# Shaping a nanobody against an MBL fold metallo-hydrolase

A phenylalanine on a loop of the target, an MBL fold metallo-hydrolase from the PVC group, offered its ring to a cluster of nonpolar side chains on a 125-residue nanobody. All structures and binding effects described here were predicted by computation rather than measured.

Target sequence: MNIKSVIVGAFETNCYIVWNKENQAIVIDPGDEAERILAEIKKYNLSVIRYMLTHGHVDHITAVRKLSAHMPASVIIHKADAEWAFTSENSFEPYYSAPEKPSLLQFYPGDGSSILEEEGMRCRILYTPGHTPGSVCLYFPDESLLFSGDTLFAGSVGRTDLPGGDSLMLKSSLQKLMELPDRVIVYPGHGLATSIASEKENNPFLSGSAEAF

Starting nanobody: DVQLVESGGGLVQPGGSLRLSCAASGRTIRFYATGWFRQAPGKEREFVVAIRNTGSTKDAVSLEGRFTISRDNAKNTVYLQINSLRPEDTAVYYCASGRYGGGFAGPIQELYDYWGQGTLVTVSS

Predicted complex (target, then binder):
């Protein structure tokens, strides 16, 4: 499985493009700059088979309508974030206008603990609320990769003081992530990649050396 | 309570240098992003430079590298070194700490939750 990150928008969000040997791609968190993301997709001659959203904040979803109009595929988000993500209430002007709803919107199945398989790319959806009510992490067990959105960062954790945030839920969600194998590589929504091992050992917000807020 | 106190401002000659300090209490600043902003008379507050929890930095491109941020973890203090001072650098300089925690240090002032009172830098004309 191949991975490309594209840092997009004013909030410097990591958009991830992951693809198999047949050049079938999943796009994770296309947050802004649809034309830059599309150019990367075309550069590698990729066919998009799915758009996967870790949560509903504007800086992770704003390009998805335009991208999915050019490269049609379904967009998947957790139901709890879908209630507000594509509404006029979800904006951060002048940086992000309210995102337009994509034509083919689907929800992660069940309670968000299911397995999705996309052309041999097997993904376990981990329901990890706290930053938003519908935050998920995308765990690829065969590749030992985790796309953590804004739940876990290198040396930090997601904020919980925005609407729908919950610090107790985030704490529980982080404990769940710490049960993953030490070797798992973490690709966060912002900043540098890290690992479960590194964050277990060194993250001050997990050890209690720093407070989440 | 989180408090940020800037110091080191004053009157300086063009071409001179100045080091501003931002002493923090109530928060261990090395776990957060810290940024410097400035506001000239009659203008909007603008981004100068920031340092991430990881130690990496982000500079405002328009300032051409004349502004350097550093951090002393033992003193819980962030510094701004200003070189080759110009009259247009006259402003109140503010330090800010980011609630976002790790990873992010950018020009978006709304993402910073604690701000100092500011220290005035005046560059004579």
């Amino acid at each position: 499985m191949n991975i490309k990150s594209v840092i997009v928008g004013a909030f410097e969000t990591n958009c991830y493009i992951v693809w198999n040997k047949e050049n079938q791609a999943i796009v994770i968190d296309p947050g802004d700059e649809a034309e830059r993301i599309l150019a990367e997709i075309k550069k590698y001659n990729l066919s998009v088979i799915r758009y996967m959203l870790t949560h509903g904040h504007v800086d992770h979803i704003t390009a998805v309508r335009k991208l999915s109009a050019h490269m049609p595929a379904s967009v998947i988000i957790h139901k709890a974030d879908a209630e507000w993500a594509f509404t006029s209430e979800n904006s951060f002007e002048p940086y992000y206008s309210a995102p337009e709803k994509p034509s083919l919107l689907q929800f992660y199945p069940g309670d968000g603990s299911s397995i999705l398989e996309e052309e041999g790319m097997r993904c376990r959806i981990l329901y990890t609320p706290g930053h938003t009510p519908g935050s998920v992490c995308l765990y690829f067990p065969d590749e030992s990769l985790l796309f953590s959105g804004d739940t876990l960062f290198a040396g930090s954790v997601g904020r919980t003081d925005l609407p729908g945030g919950d610090s107790l839920m985030l704490k529980s969600s982080l404990q769940k992530l710490m049960e993953l194998p030490d070797r798992v590589i973490v690709y966060p929504g912002h900043g540098l990649a890290t690992s479960i091992a590194s964050e277990k050992e060194n993250n001050p917000f997990l050890s209690g050396s720093a407070e989440a807020f | 309570d989180v408090q940020l106190v800037e110091s080191g401002g004053g009157l300086v000659q063009p071409g001179g240098s100045l080091r501003l300090s931002c002493a923090a209490s109530g928060r261990t600043i090395r776990f957060y992003a810290t940024g410097w902003f400035r506001q000239a008379p009659g203008k909007e507050r603008e981004f100068v430079v920031a340092i991430r929890n990881t130690g990496s930095t982000k500079d405002a491109v328009s300032l051409e590298g004349r502004f350097t941020i550093s951090r002393d973890n033992a003193k819980n203090t962030v510094y701004l070194q200003i070189n080759s001072l110009r009259p247009e650098d006259t402003a109140v300089y503010y330090c800010a700490s980011g609630r976002y925690g790790g990873g992010f240090a950018g020009p978006i002032q709304e993402l910073y939750d604690y701000w100092g009172q500011g220290t005035l830098v005046t560059v004579s004309s």

Numbering runs sequentially along each chain, without an antibody scheme. That phenylalanine, target Phe11, formed an aromatic patch with Phe92 and Tyr95, against which the binder's CDR3 loop lay. CDR1 covered target Pro204, Phe205 and the loop beyond them, while binder Lys58 and Arg99 made salt bridges to target Glu12 and Asp161, respectively. Each candidate was built on, and compared with, the best design so far, called the current lead.

## CDR1 at the target helix

For the p.Phe31Tyr variant, the predicted affinity improved. Binder Tyr31 kept the packing on target Pro204, Ser209 and Ala210 but gave up Phe205. Its hydroxyl may have suited this partly polar edge, although no new hydrogen bond appeared. This candidate became the current lead.

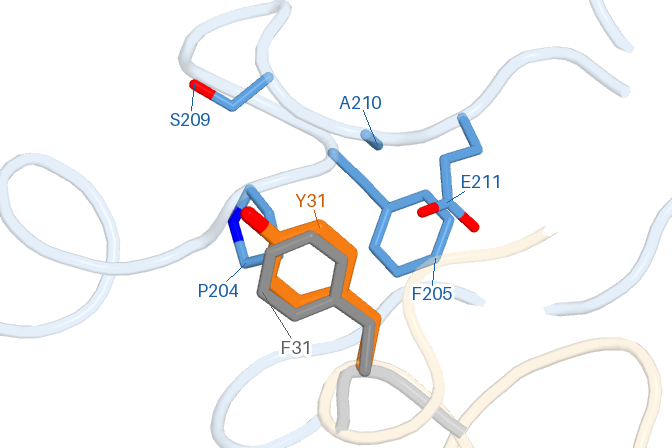
The p.Phe31Tyr swap near target Pro204, Phe205 and Ser209, with the old side chain gray, the new one orange and target residues blue. Each close-up shows one of several predicted models, with close polar atoms joined by dashes; the text counts only contacts that most of the models share.

## CDR3 between the aromatic patch and Arg159

With p.Tyr100Pro + p.Pro107Phe + p.Leu111Phe, the modelled binder underperformed the current lead. Binder Phe107 reached target Ala10 and Tyr95, and position 111 traded Phe11 for Arg159. Pro100 lost the tyrosine's packing on Arg159, only grazing Ser156 and Phe205. The nanobody shifted, forming new hydrogen bonds but losing its Arg99 salt bridge and the bond from its Asn53 to target Ala154, losses that may have outweighed the gains.

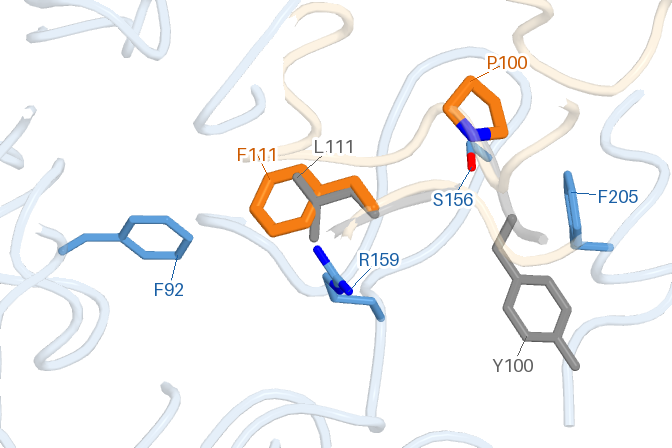
The p.Tyr100Pro + p.Leu111Phe swaps near target Phe92, Arg159 and Phe205, with the old binder laid onto the new pose.

In the p.Leu111Phe variant, binding was predicted to be about as strong as in the current lead. The binder's leucine had touched target Phe11 and Phe92, whereas the ring kept only Phe11. A new hydrogen bond from binder Tyr100 to the target Thr160 backbone perhaps compensated. The lead stayed unchanged.

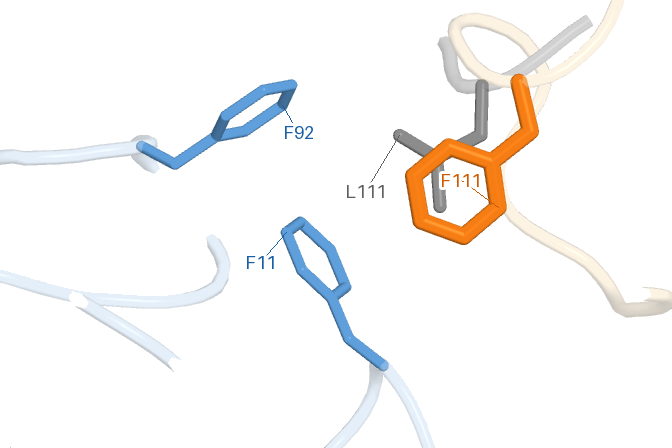
The p.Leu111Phe swap beside target Phe11 and Phe92.

For p.Tyr32Lys + p.Tyr100Lys + p.Gly103Arg, the computed affinity declined sharply. No reliable arrangement of the complex emerged. In the lead, binder Tyr32 had engaged target Phe205 and the Glu211 backbone, Tyr100 had rested on Arg159, and Gly103 had brushed His190 and Gly191. Removing rings while adding positive charge near Arg159 was a plausible cause.

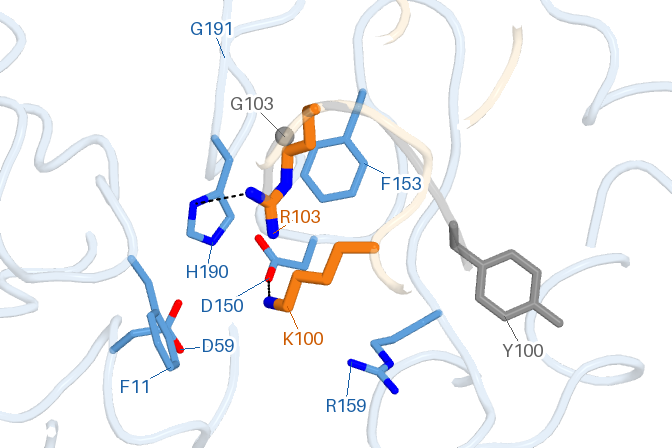
The p.Tyr100Lys + p.Gly103Arg swaps with target Arg159, His190 and Gly191.

The p.Phe104Tyr + p.Gly106Tyr + p.Pro107Phe candidate was predicted to perform like the current lead, and was set aside. Binder Phe107 gained packing on target Ala10 and Tyr95, while Tyr106 merely skimmed Glu12. Position 104, which lay on target His190 in the lead, now only grazed Arg159, and binder Glu110 and Leu111 left Phe92 and Phe11, respectively. Gains and losses seemed to cancel.

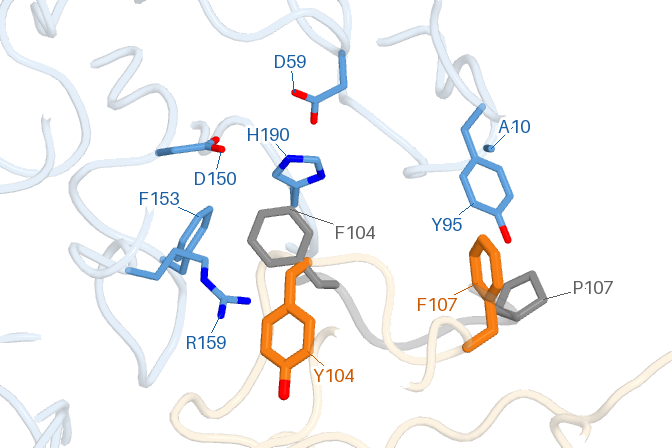
The p.Phe104Tyr + p.Pro107Phe swaps with target Ala10, Tyr95, Arg159 and His190.

## CDR1, CDR2 and the charged contacts

In the p.Tyr31Trp + p.Thr54Ser + p.Ala105Gln variant, predicted binding was weaker than in the current lead. Binder Trp31 retained the tyrosine's partners. Ser54 lost faint contact with target Ala154 and Leu192, as did Gln105 with Glu12. These small changes offered no clear explanation.

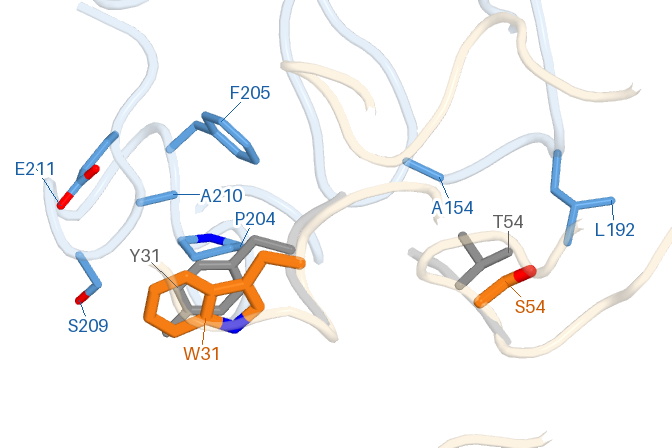
The p.Tyr31Trp + p.Thr54Ser swaps with target Ala154, Leu192, Pro204 and Ser209.

For p.Tyr31Asn + p.Arg99Tyr + p.Asp113Tyr, the expected affinity fell steeply. The binder could not be placed with confidence. The swaps removed its ring at position 31 along with the salt bridges from binder Arg99 to target Asp161 and from binder Asp113 to target Arg159. Tyrosines could not supply those complementary charges, but the cost of each swap remained unknown.

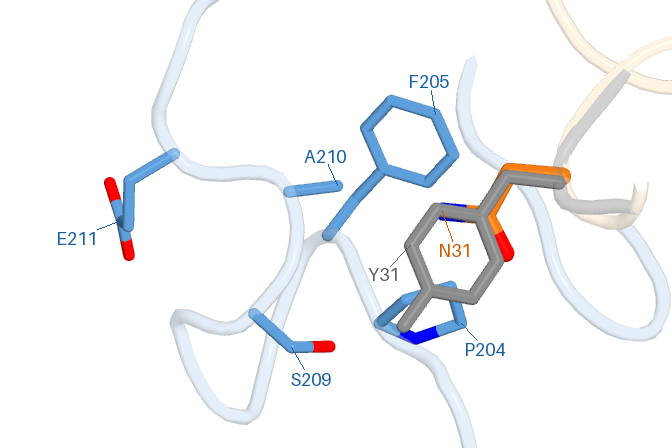
The p.Tyr31Asn swap near target Pro204, Ser209 and Ala210.

Carrying p.Thr54Ser alone, the modelled binder fell far short of the current lead. Its position on the target became uncertain, although binder Thr54 had only brushed target Ala154 and Leu192. The contacts did not explain such a cost for one methyl group, especially as an earlier candidate containing this swap had kept its pose.

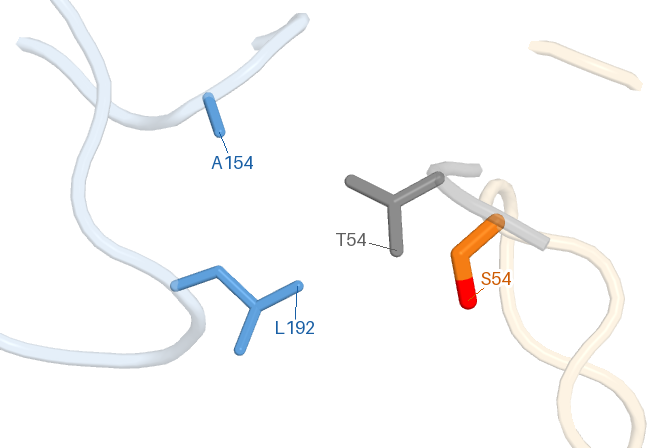
The p.Thr54Ser swap beside target Ala154 and Leu192.

## CDR3 along Phe11, His190 and Phe205

In the p.Phe104Tyr + p.Pro107Phe + p.Leu111Phe variant, computed binding was stronger than in the current lead. Where binder Pro107 had made no lasting contact, Phe107 lay against target Ala10, Phe11 and Tyr95. Phe111 kept Phe92 and exchanged Phe11 for Arg159, while Tyr104 stayed on His190. Binder Tyr100 gained hydrogen bonds to the backbone of target Thr160 and Ala212, though Glu110 left Phe92.

The rings may have cooperated, with Phe107 covering the surface that position 111 vacated. Each swap had appeared earlier without a gain, so the credit went to the combination, which became the current lead.

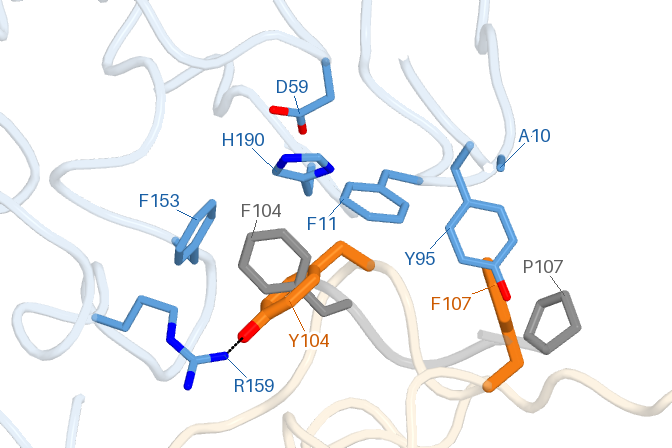
The p.Phe104Tyr + p.Pro107Phe swaps with target Ala10, Phe11, Tyr95 and His190.

For p.Gly98Ala + p.Tyr100Pro + p.Gln109Pro, the predicted affinity rose. Binder Pro100 surrendered the tyrosine's hydrogen bonds and its packing on target Gly158 and Arg159, settling against Phe205 and Ala212. Binder Tyr31 also reached Phe205, and Tyr104 reached Gly191. Positions 98 and 109 made no steady contact before or after.

Alanine and proline restrict backbone motion, so the swaps may have steadied CDR3. Pro100 had also been part of a weaker candidate, suggesting that its surroundings mattered. All three swaps were carried forward.

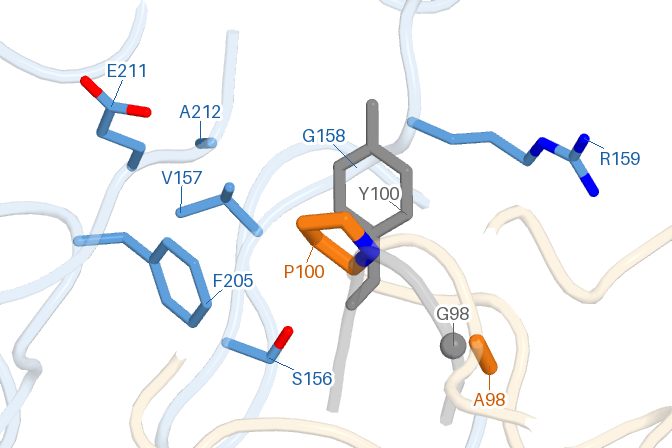
The p.Gly98Ala + p.Tyr100Pro swaps near target Arg159, Phe205 and Ala212.

With the reversion p.Phe107Pro, the binder was predicted to underperform the current lead. Proline lost the ring's packing on target Ala10, Phe11 and Tyr95, and binder Tyr104 left His190. New contacts from binder Ile108 and Glu110 apparently did not compensate. This single swap isolated the value of Phe107 in this loop.

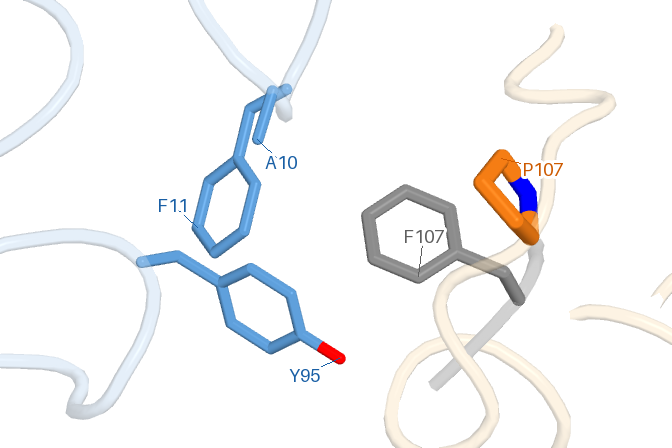
The p.Phe107Pro swap beside target Ala10, Phe11 and Tyr95.

In the p.Tyr104Trp + p.Phe107Val + p.Glu110Asn variant, modelled binding was far weaker than in the current lead. Binder position 104 moved from target His190 and Gly191 to Phe11, Val107 scarcely reached Ala10 and Tyr95, and Asn110 lost a marginal contact with Arg159. Valine was probably too short for the patch, and tryptophan perhaps too bulky for the tyrosine's place.

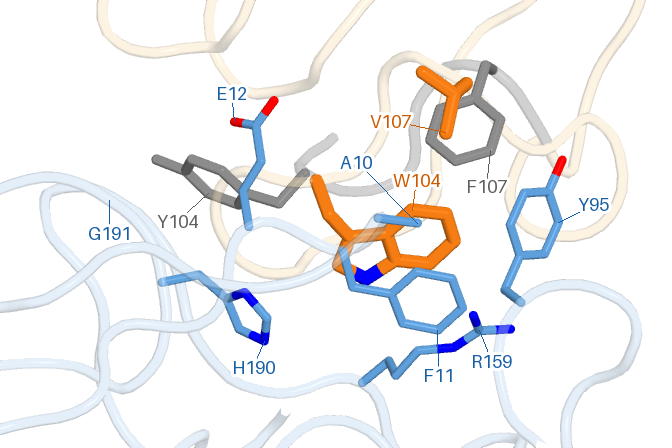
The p.Tyr104Trp + p.Phe107Val swaps with target Phe11, Tyr95 and His190.

## CDR1 and its neighbouring loops

For p.Tyr32Lys + p.Asn53Asp + p.Tyr104Asp, the computed affinity dropped greatly. No dependable pose was found. Charges replaced the binder rings that had covered target Phe205, His190 and Gly191. Binder Asn53 had hydrogen-bonded to the backbone of target Ala154 and Gly155, a role that aspartate, lacking the amide donor, may not have filled.

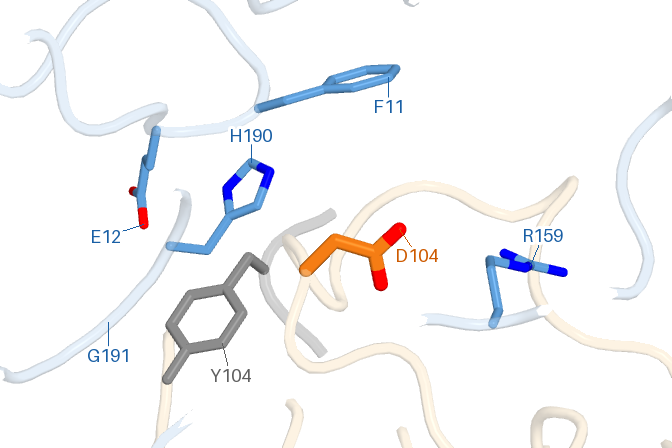
The p.Tyr104Asp swap near target Glu12, His190 and Gly191.

The p.Tyr31Trp + p.Pro100Tyr + p.Phe107Leu candidate trailed the current lead by a wide predicted margin. Binder Tyr100 regained target Arg159 and the Thr160 backbone, but positions 31 and 100 both lost Phe205. Leu107 left the aromatic patch and only grazed Glu12. The lost nonpolar packing probably outweighed the recovered hydrogen bond.

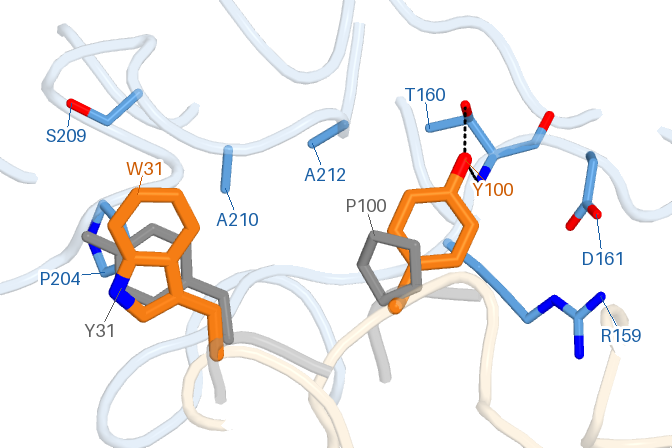
The p.Tyr31Trp + p.Pro100Tyr swaps with target Arg159, Thr160, Pro204 and Ala212.

In the p.Tyr31Met variant, binding was expected to be weaker than in the current lead. Binder Met31 kept target Pro204 and Phe205 but exchanged Ser209 and Ala210 for Glu211, to which binder Thr28 also gained hydrogen bonds. A flexible chain seemed a poorer match for this surface than tyrosine's flat ring.

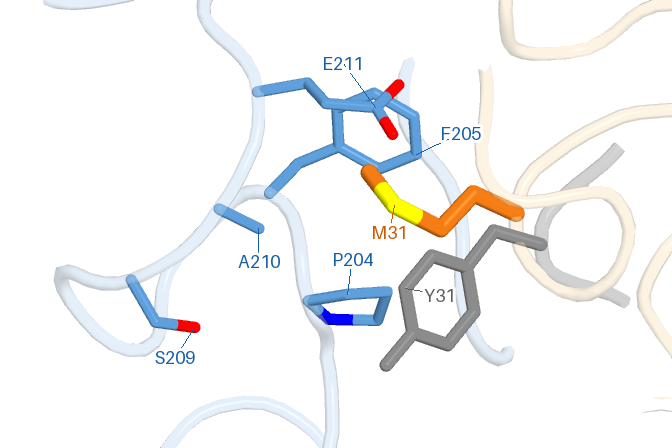
The p.Tyr31Met swap near target Pro204, Phe205 and Glu211.

## The whole interface

The best design carried p.Phe31Tyr + p.Gly98Ala + p.Tyr100Pro + p.Phe104Tyr + p.Pro107Phe + p.Gln109Pro + p.Leu111Phe and was predicted to bind far better than the starting nanobody, in a confidently modelled pose.

Final nanobody: DVQLVESGGGLVQPGGSLRLSCAASGRTIRYYATGWFRQAPGKEREFVVAIRNTGSTKDAVSLEGRFTISRDNAKNTVYLQINSLRPEDTAVYYCASARPGGGYAGFIPEFYDYWGQGTLVTVSS

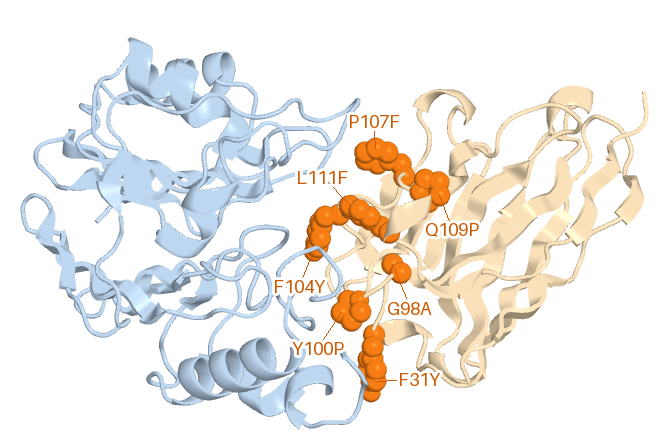
The final complex, with the target pale blue, the binder pale orange and side chains that differ from the start as orange spheres.

The predictions favored nonpolar cover for the target's aromatic patch: binder Phe107 and Ile108 on Phe11 and Tyr95, Ala105 on Phe11, and Phe111 on Phe92 and Arg159. They also favored binder Tyr104 on target His190, and Tyr31, Tyr32 and Pro100 around target Phe205, with Ala98 and Pro109 possibly stiffening CDR3. Single swaps supported Tyr31 and Phe107, while the other changes succeeded only in groups.

The favored polar contacts joined binder Arg52 and Lys58 to target Glu12, Arg99 to Asp161, and Asn53 to the Ala154 and Gly155 backbone. Within the binder, the predictions argued against methionine at 31, serine at 54 and smaller side chains at 107. Combinations that put tryptophan at 31 or 104, replaced interface rings with charges, or removed Arg99 and Asp113 were also disfavored.